User: The target is bacterial RNA pyrophosphohydrolase.

Target sequence: MTEFSDLPYRPCVGIVLTDGEGRIFVGERIDTPGAWQMPQGGIDAGEEPQEAALRELGEEIGLGSEQVEVLARTADWLTYDLPDHLLGKVWNGKYKGQRQLWFLLRLTGPEEAIDIATDHPEFSRWKWTDRAGLLSDIVPFKRDIYEEIVREFSASLA

Starting binder: SDEEKAKEIIKLLEKFIKKLEEELKKLEVGSDTWLMVLEAAELLKEVLEAFRSGSGYAYDWHLKKLKSWEGMTAKEISIDFLSMDDR

Predicted structure:
Amino acid sequence: MTEFSDLPYRPCVGIVLTDGEGRIFVGERIDTPGAWQMPQGGIDAGEEPQEAALRELGEEIGLGSEQVEVLARTADWLTYDLPDHLLGKVWNGKYKGQRQLWFLLRLTGPEEAIDIATDHPEFSRWKWTDRAGLLSDIVPFKRDIYEEIVREFSASLA
Amino acid sequence: SDEEKAKEIIKLLEKFIKKLEEELKKLEVGSDTWLMVLEAAELLKEVLEAFRSGSGYAYDWHLKKLKSWEGMTAKEISIDFLSMDDR
Repeated sequence: MTEFSDLPYRPCVGIVLTDGEGRIFVGERIDTPGAWQMPQGGIDAGEEPQEAALRELGEEIGLGSEQVEVLARTADWLTYDLPDHLLGKVWNGKYKGQRQLWFLLRLTGPEEAIDIATDHPEFSRWKWTDRAGLLSDIVPFKRDIYEEIVREFSASLA
Repeated sequence: SDEEKAKEIIKLLEKFIKKLEEELKKLEVGSDTWLMVLEAAELLKEVLEAFRSGSGYAYDWHLKKLKSWEGMTAKEISIDFLSMDDR
């Protein structure tokens, strides 16, 4: 019992990339047709969360830090728990879920710089969506986290 | 060709889904392992439907992933598939 309940959360970051006109970047998962989401990824050992967000920006959507402005971060970690049946099995049994900090980034460079054909692609396609489309398209079990992210950044995403 | 790749992807998906379904028959219903293998099988069926209906894509990525499962048990396949980063 104590073995799984004692596992840490996997520290991760997420990116709300806006064009400054109320639109939000989403990508379609390469592994699951029809599954649209915002970029996210793990924080490396010794890495600050904002550093991780900017690294993931490059790794997942091909943008450099000079092509965005960091506007905000969610106030606290948001958590995602693994279902009980996956504990001890996925992620080498190291984690009980994820804890995520989300960063609001505004694209300041040309949209043509977006490039999802990276070395280890996470997305097969991308598009701009809006707040309503984001919430309607996300898989149901992530919708609560996405609603909180959008709520925290609502003044900037109007 | 993409048509040839899609046919190969469909064959591999059908093979691995069958392998997972045969394992489900051996596992205790409701156990953690049973739930894990069931979830993987259900998600793979969604991928299969996308390729069968002509909505599939990322053919080389899928071929590489599916070929990496050759020789793996149903449990190993399920763990690998469900360990993808933001699942």

Reply: All structures and binding changes discussed here are computational predictions, not experimental observations.

User: What does the binder mutation D86Y do?

Reply: Asp86, in helix 4, forms salt bridges with the target's Arg29 and Lys142 and touches its Gln40. With tyrosine there, predicted affinity rises sharply. Tyr86 nestles among target Leu82, Pro83, Leu86 and Phe141, and its backbone hydrogen-bonds to target Tyr80. Binder Arg87 also gains a salt bridge with target Glu122. Covering this hydrophobic patch probably outweighs the lost charge pairs. This variant becomes the parent.

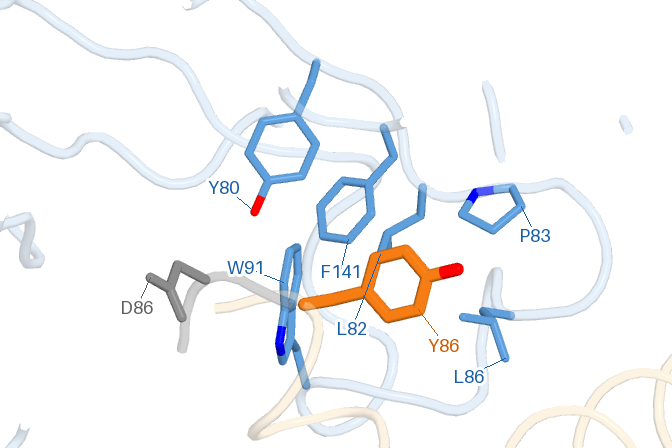
D86Y near target Tyr80, Leu82, Leu86 and Phe141, with the old binder overlaid on the new pose: old side chain gray, new orange, target residues blue. In every panel, a dashed line is a polar contact in that particular model; the text counts only contacts that most of the models share.

User: What about Y86L?

Reply: It replaces the ring lying against that patch, and the variant ranks far lower. The leucine still touches target Leu82, Leu86 and Phe141, but trades Pro83 for Val90 and Trp91, while binder Ser83 loses its backbone hydrogen bond to that tryptophan. Hydrophobicity alone seems insufficient without tyrosine's shape and reach. Tyr86 stays.

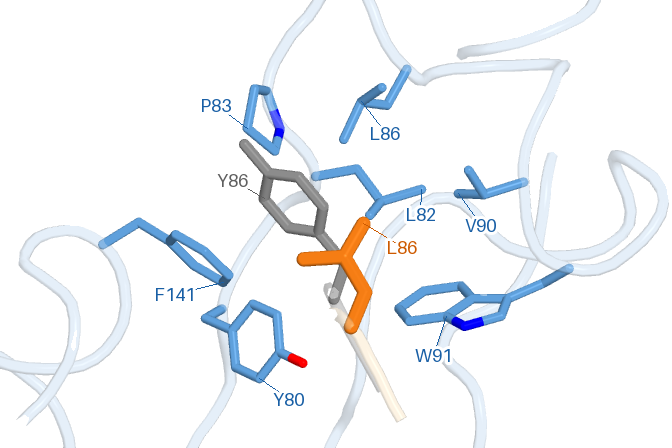
Y86L among target Pro83, Val90, Trp91 and Phe141.

User: And A50L+H62N?

Reply: Binder Ala50 rests on target Pro33, while binder His62 only grazes target Ile30, Asp31 and Pro33. By the model, this variant is much less likely to bind. It has no reliable placement on the target, so the contacts offer no explanation and neither mutation can be singled out.

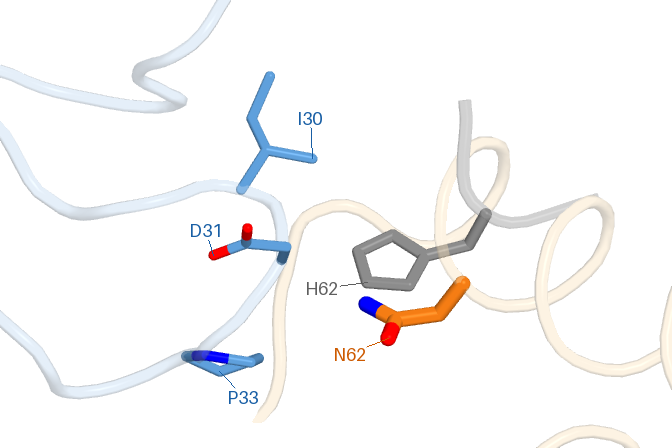
H62N beside target Ile30, Asp31 and Pro33.

User: How does Y57D fare?

Reply: Tyr57, in a binder loop, lies against target Glu28 and Ser124. Predicted affinity falls steeply, and the binding geometry becomes uncertain. Aspartate removes the ring's packing and may bring a repelling negative charge close to Glu28. The parent is kept.

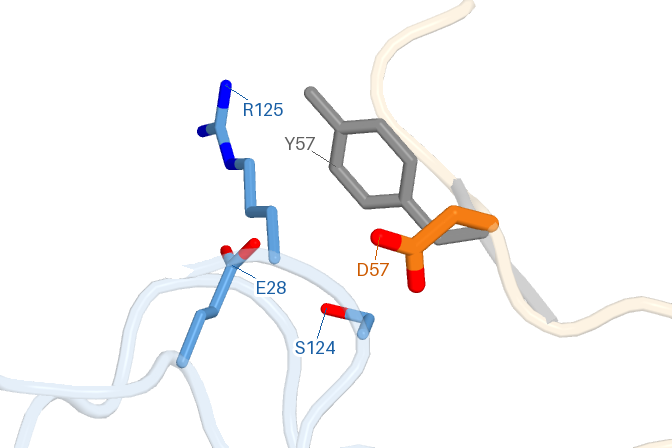
Y57D overlaid on the parent's pose, near target Glu28, Ser124 and Arg125.

User: What happens with A50M?

Reply: Ala50 presents a methyl group from helix 2 to target Pro33. The methionine variant ranks lower. Met50 touches the same proline and finds no new partner, so the contacts do not explain the decline, though this spot may simply suit a small side chain.

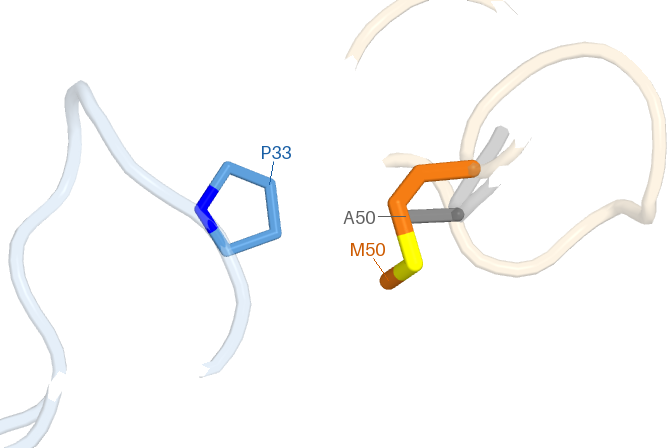
A50M next to target Pro33.

User: What about Y86W+R87K?

Reply: Binder Tyr86 occupies the hydrophobic patch, and the terminal Arg87 forms salt bridges with target Asp31 and Glu122. The modelled interface deteriorates badly, leaving no dependable bound arrangement. Tryptophan may be too bulky, or lysine may fail to reproduce arginine's hydrogen-bonding geometry, but the effects cannot be separated.

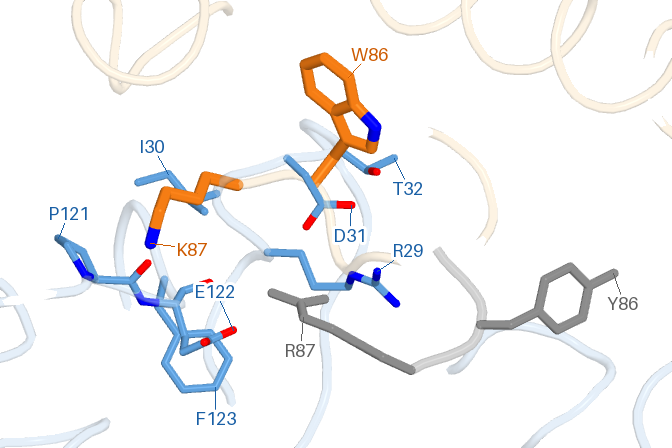
Y86W+R87K overlaid on the parent's pose, near target Arg29, Asp31 and Glu122.

User: And H62I alone?

Reply: His62, in helix 3, makes only glancing contact with the target loop around Asp31. Predicted affinity decreases greatly, and the model cannot place the binder with confidence. Such light contact does not account for the loss. Perhaps the position needs histidine's particular shape and polarity, which would also fit the earlier asparagine variant.

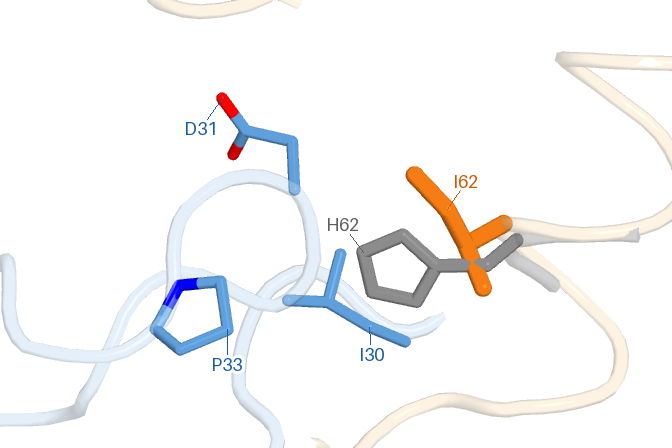
H62I overlaid on the parent's pose, beside target Ile30, Asp31 and Pro33.

User: What does E39V+W61V do?

Reply: Binder Glu39 hydrogen-bonds to target His85, and binder Trp61 leans on target Ile30 and Asp31. This pair ranks far below the parent, with no trustworthy structure for the complex. Valine can supply neither that hydrogen bond nor a broad ring, and it favors helices less, so either mutation could be responsible.

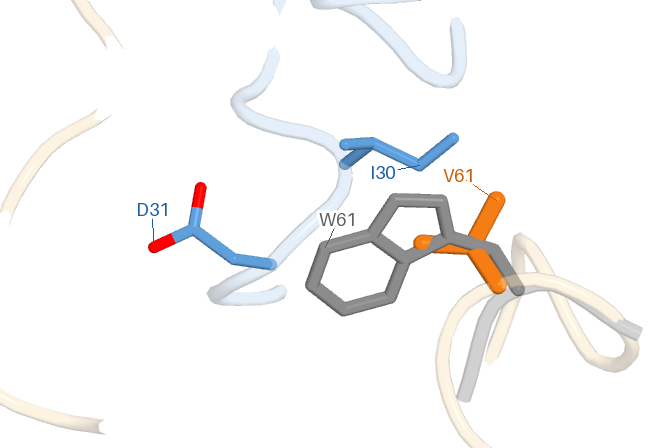
W61V overlaid on the parent's pose, by target Ile30 and Asp31.

User: How about Y57W+Y86I?

Reply: Binder Tyr57 touches target Glu28 and Ser124, and binder Tyr86 covers the hydrophobic patch. There is a large fall in predicted affinity. Trp57 keeps those partners and adds a hydrogen bond to Ser124. Ile86 retains target Phe141 but leaves Leu82, Pro83 and Leu86 for Val90 and Trp91, and binder Ser83 and Met84 lose contacts too. The resemblance to Y86L points to position 86, without isolating it.

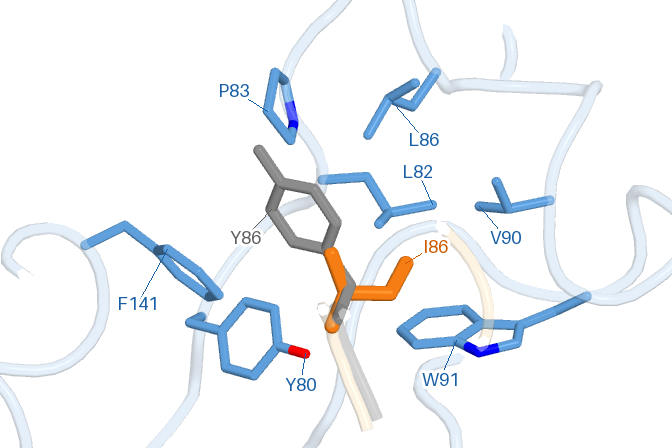
Y86I among target Leu82, Pro83, Leu86, Trp91 and Phe141.

User: What about V47I+Y57R?

Reply: Val47, in helix 2, sits against target Pro33, and Tyr57 against target Glu28 and Ser124. The model finds this variant more likely to bind. Ile47 keeps the proline contact, Arg57 lies along target Arg125 despite their like charges, and binder His62 now presses on target Asp31. These contacts give no clear reason for the gain, and neither mutation can take sole credit. Both pass into the new parent.

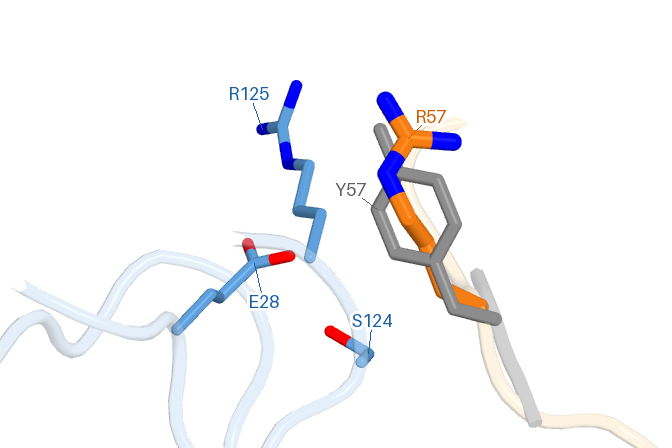
Y57R near target Glu28, Ser124 and Arg125.

User: And H62Q+R87L?

Reply: In this parent, His62 touches target Asp31 and hydrogen-bonds to the backbone of target Ile30, while Arg87 pairs with target Asp31 and Glu122. The modelled interface deteriorates severely. Gln62 keeps the hydrogen bond but loses the packing, and Leu87 gives up the salt bridges and meets target Trp91. Either loss could matter, and the parent stands.

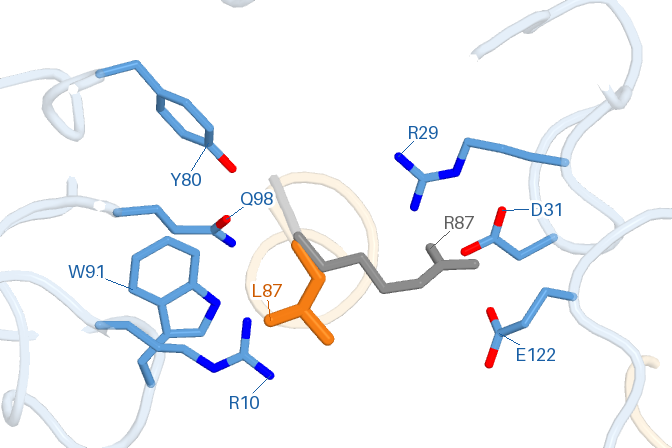
R87L with target Asp31, Trp91 and Glu122.

User: What does I47V+D85Y do?

Reply: Binder Ile47 touches target Pro33. Asp85, in helix 4, forms a salt bridge with target Arg29 but sits near the target's negatively charged Asp31. Predicted affinity increases. Val47 still meets the proline, while Tyr85 keeps a backbone hydrogen bond to Arg29 and adds packing against target Thr32, Val139 and Phe141. Binder Arg87 loses both its Asp31 salt bridge and its unfavorable closeness to Arg29. Extra packing and less repulsion plausibly explain the gain, although D85Y is not tested alone. This variant is now the parent.

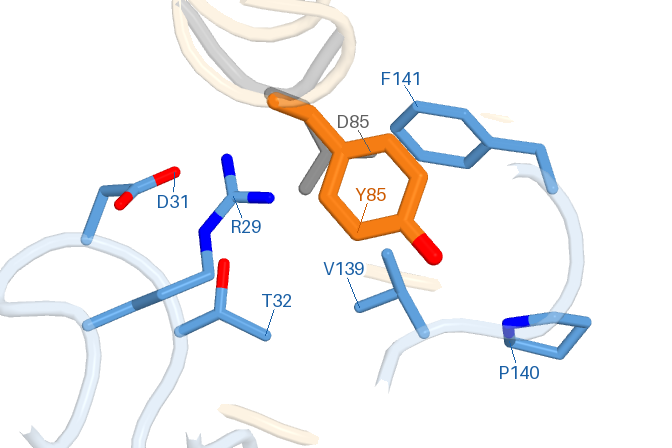
D85Y among target Arg29, Asp31, Thr32, Val139 and Phe141.

User: How does M36A+S83D compare?

Reply: Binder Met36 contacts target Leu86 and Lys89, and binder Ser83 hydrogen-bonds with target Trp91. The ranking is essentially unchanged. Ala36 scarcely reaches the target, whereas Asp83 preserves the hydrogen bonding and rests against target Val90 and Trp91. Binder Asp32 also gains a salt bridge with target Lys89. Gains may offset losses here, and neither mutation is carried forward.

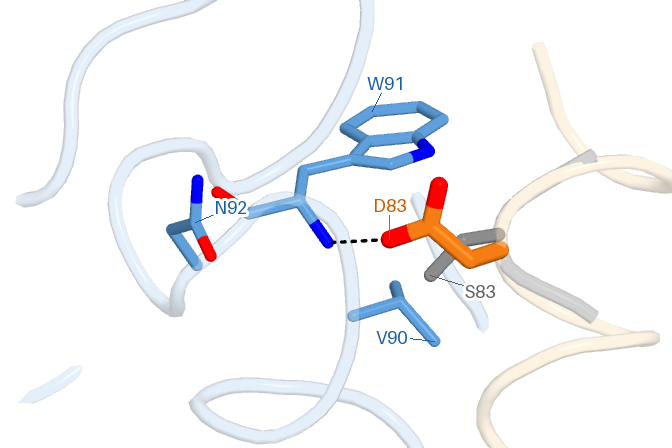
S83D beside target Val90, Trp91 and Asn92.

User: What about E39L+R87H?

Reply: Binder Glu39 hydrogen-bonds to target His85, and binder Arg87 pairs with target Glu122. By the model, binding becomes less likely. Leu39 only brushes the histidine. His87 hydrogen-bonds to target Arg10 and adds backbone bonds to target Gln40, Tyr80 and Gln98. These apparently fail to make up for the lost salt bridge, the lost His85 bond, or both.

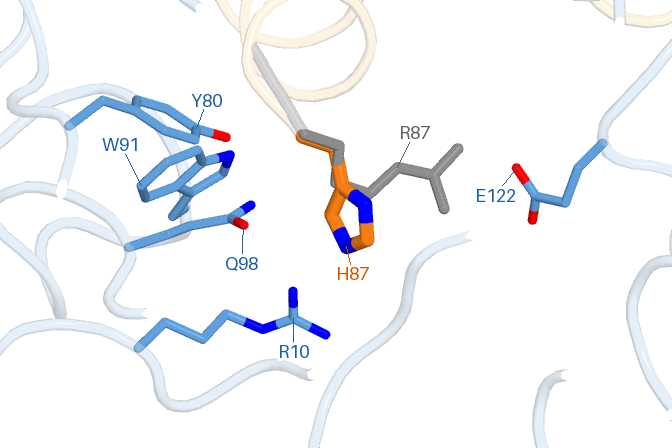
R87H with target Arg10, Tyr80, Gln98 and Glu122.

User: And L82G+R87Y?

Reply: The binder's Leu82 lightly touches target Leu86 and Val90, and its Arg87 holds the salt bridge to target Glu122. Predicted affinity falls. Tyr87, like histidine, turns to target Arg10 and leaves that bridge behind, while Gly82 just skims Val90. The missing charge pair may be the cause, but glycine could also loosen helix 4.

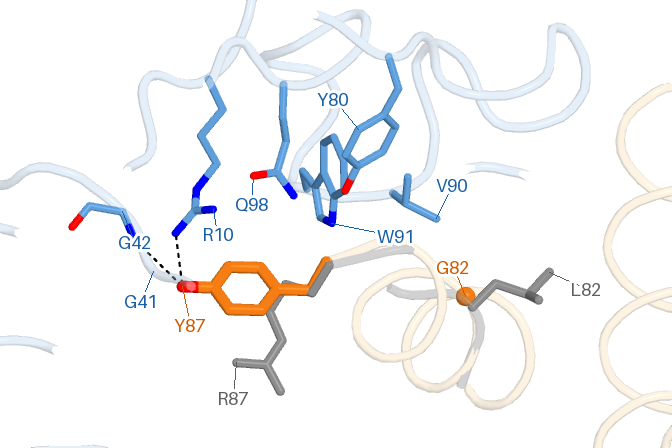
L82G+R87Y near target Arg10, Tyr80, Val90 and Trp91.

User: What happens with L43A+S83D?

Reply: Leu43, in helix 2, has no consistent contact with the target, and Ser83 bonds to target Trp91. Predicted affinity stays about level. Ala43 likewise finds no steady partner, and Asp83 again keeps the hydrogen bonds while touching target Val90 and Trp91. Elsewhere, binder His62 regains packing with target Asp31, and binder Tyr85 loses target Val139. Aspartate seems tolerated at 83 without evident benefit, so the parent remains.

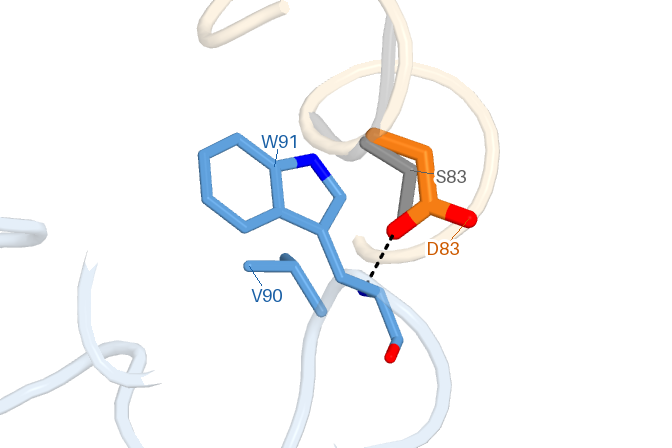
S83D against target Val90 and Trp91.

User: What does L35Q do?

Reply: Leu35, in helix 2, lies against target His85. The variant ranks about even with the parent. Gln35 makes the same contact, suggesting that this position does not require a hydrophobic side chain. Leu35 is retained.

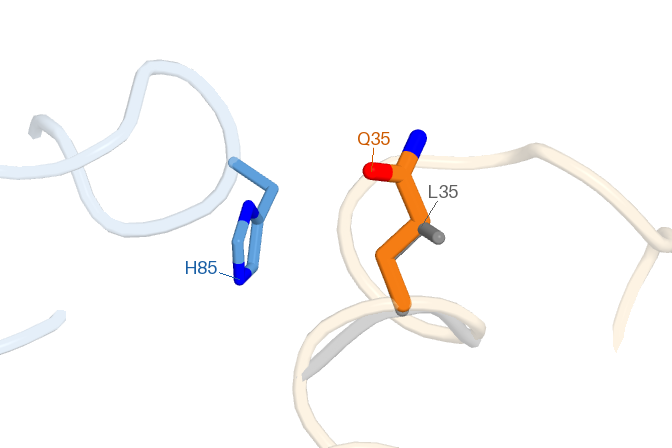
L35Q beside target His85.

User: Which design is best overall, and what does this target want from a binder?

Reply: The best carries Y57R+D85Y+D86Y. It ranks far above the start, and its interface is predicted with confidence.

Its sequence: SDEEKAKEIIKLLEKFIKKLEEELKKLEVGSDTWLMVLEAAELLKEVLEAFRSGSGRAYDWHLKKLKSWEGMTAKEISIDFLSMYYR

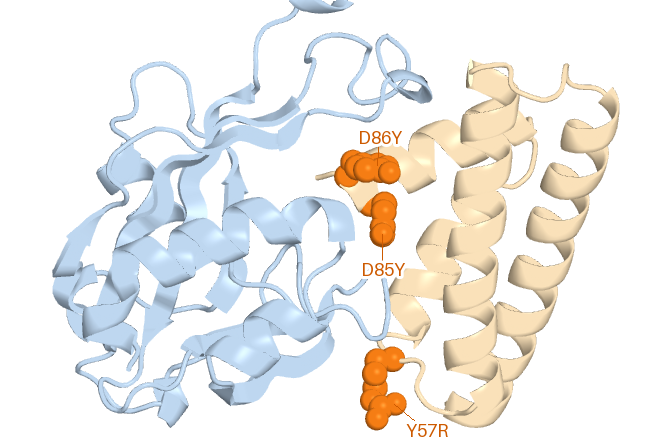
The final complex, with the target pale blue, the binder pale orange and side chains that differ from the start as orange spheres.

The predictions favor aromatic packing at the end of the binder's helix 4. The clearest case is Tyr86, against target Leu82, Pro83, Leu86 and Phe141, with Tyr85 extending the covered surface to target Thr32 and Val139. They also favor keeping Arg87 for its salt bridge to target Glu122: every variant replacing it ranks lower, although each carries a second mutation.

Along the target loop from Ile30 to Pro33, the preferred binder has a small Ala50, a histidine at 62 and a broad Trp61, with valine or isoleucine at 47. It also has arginine at 57 and keeps Glu39 bonded to target His85, though support for Glu39, Arg57 and Trp61 comes only from paired mutations. Binder positions 35, 36, 43 and 83 appear more forgiving.

The predictions argue against aspartate at 57 or 86, branched aliphatic side chains in place of Tyr86 or His62, and methionine at 50. On this target, they seem to reward a side chain's fit more than added hydrophobicity alone.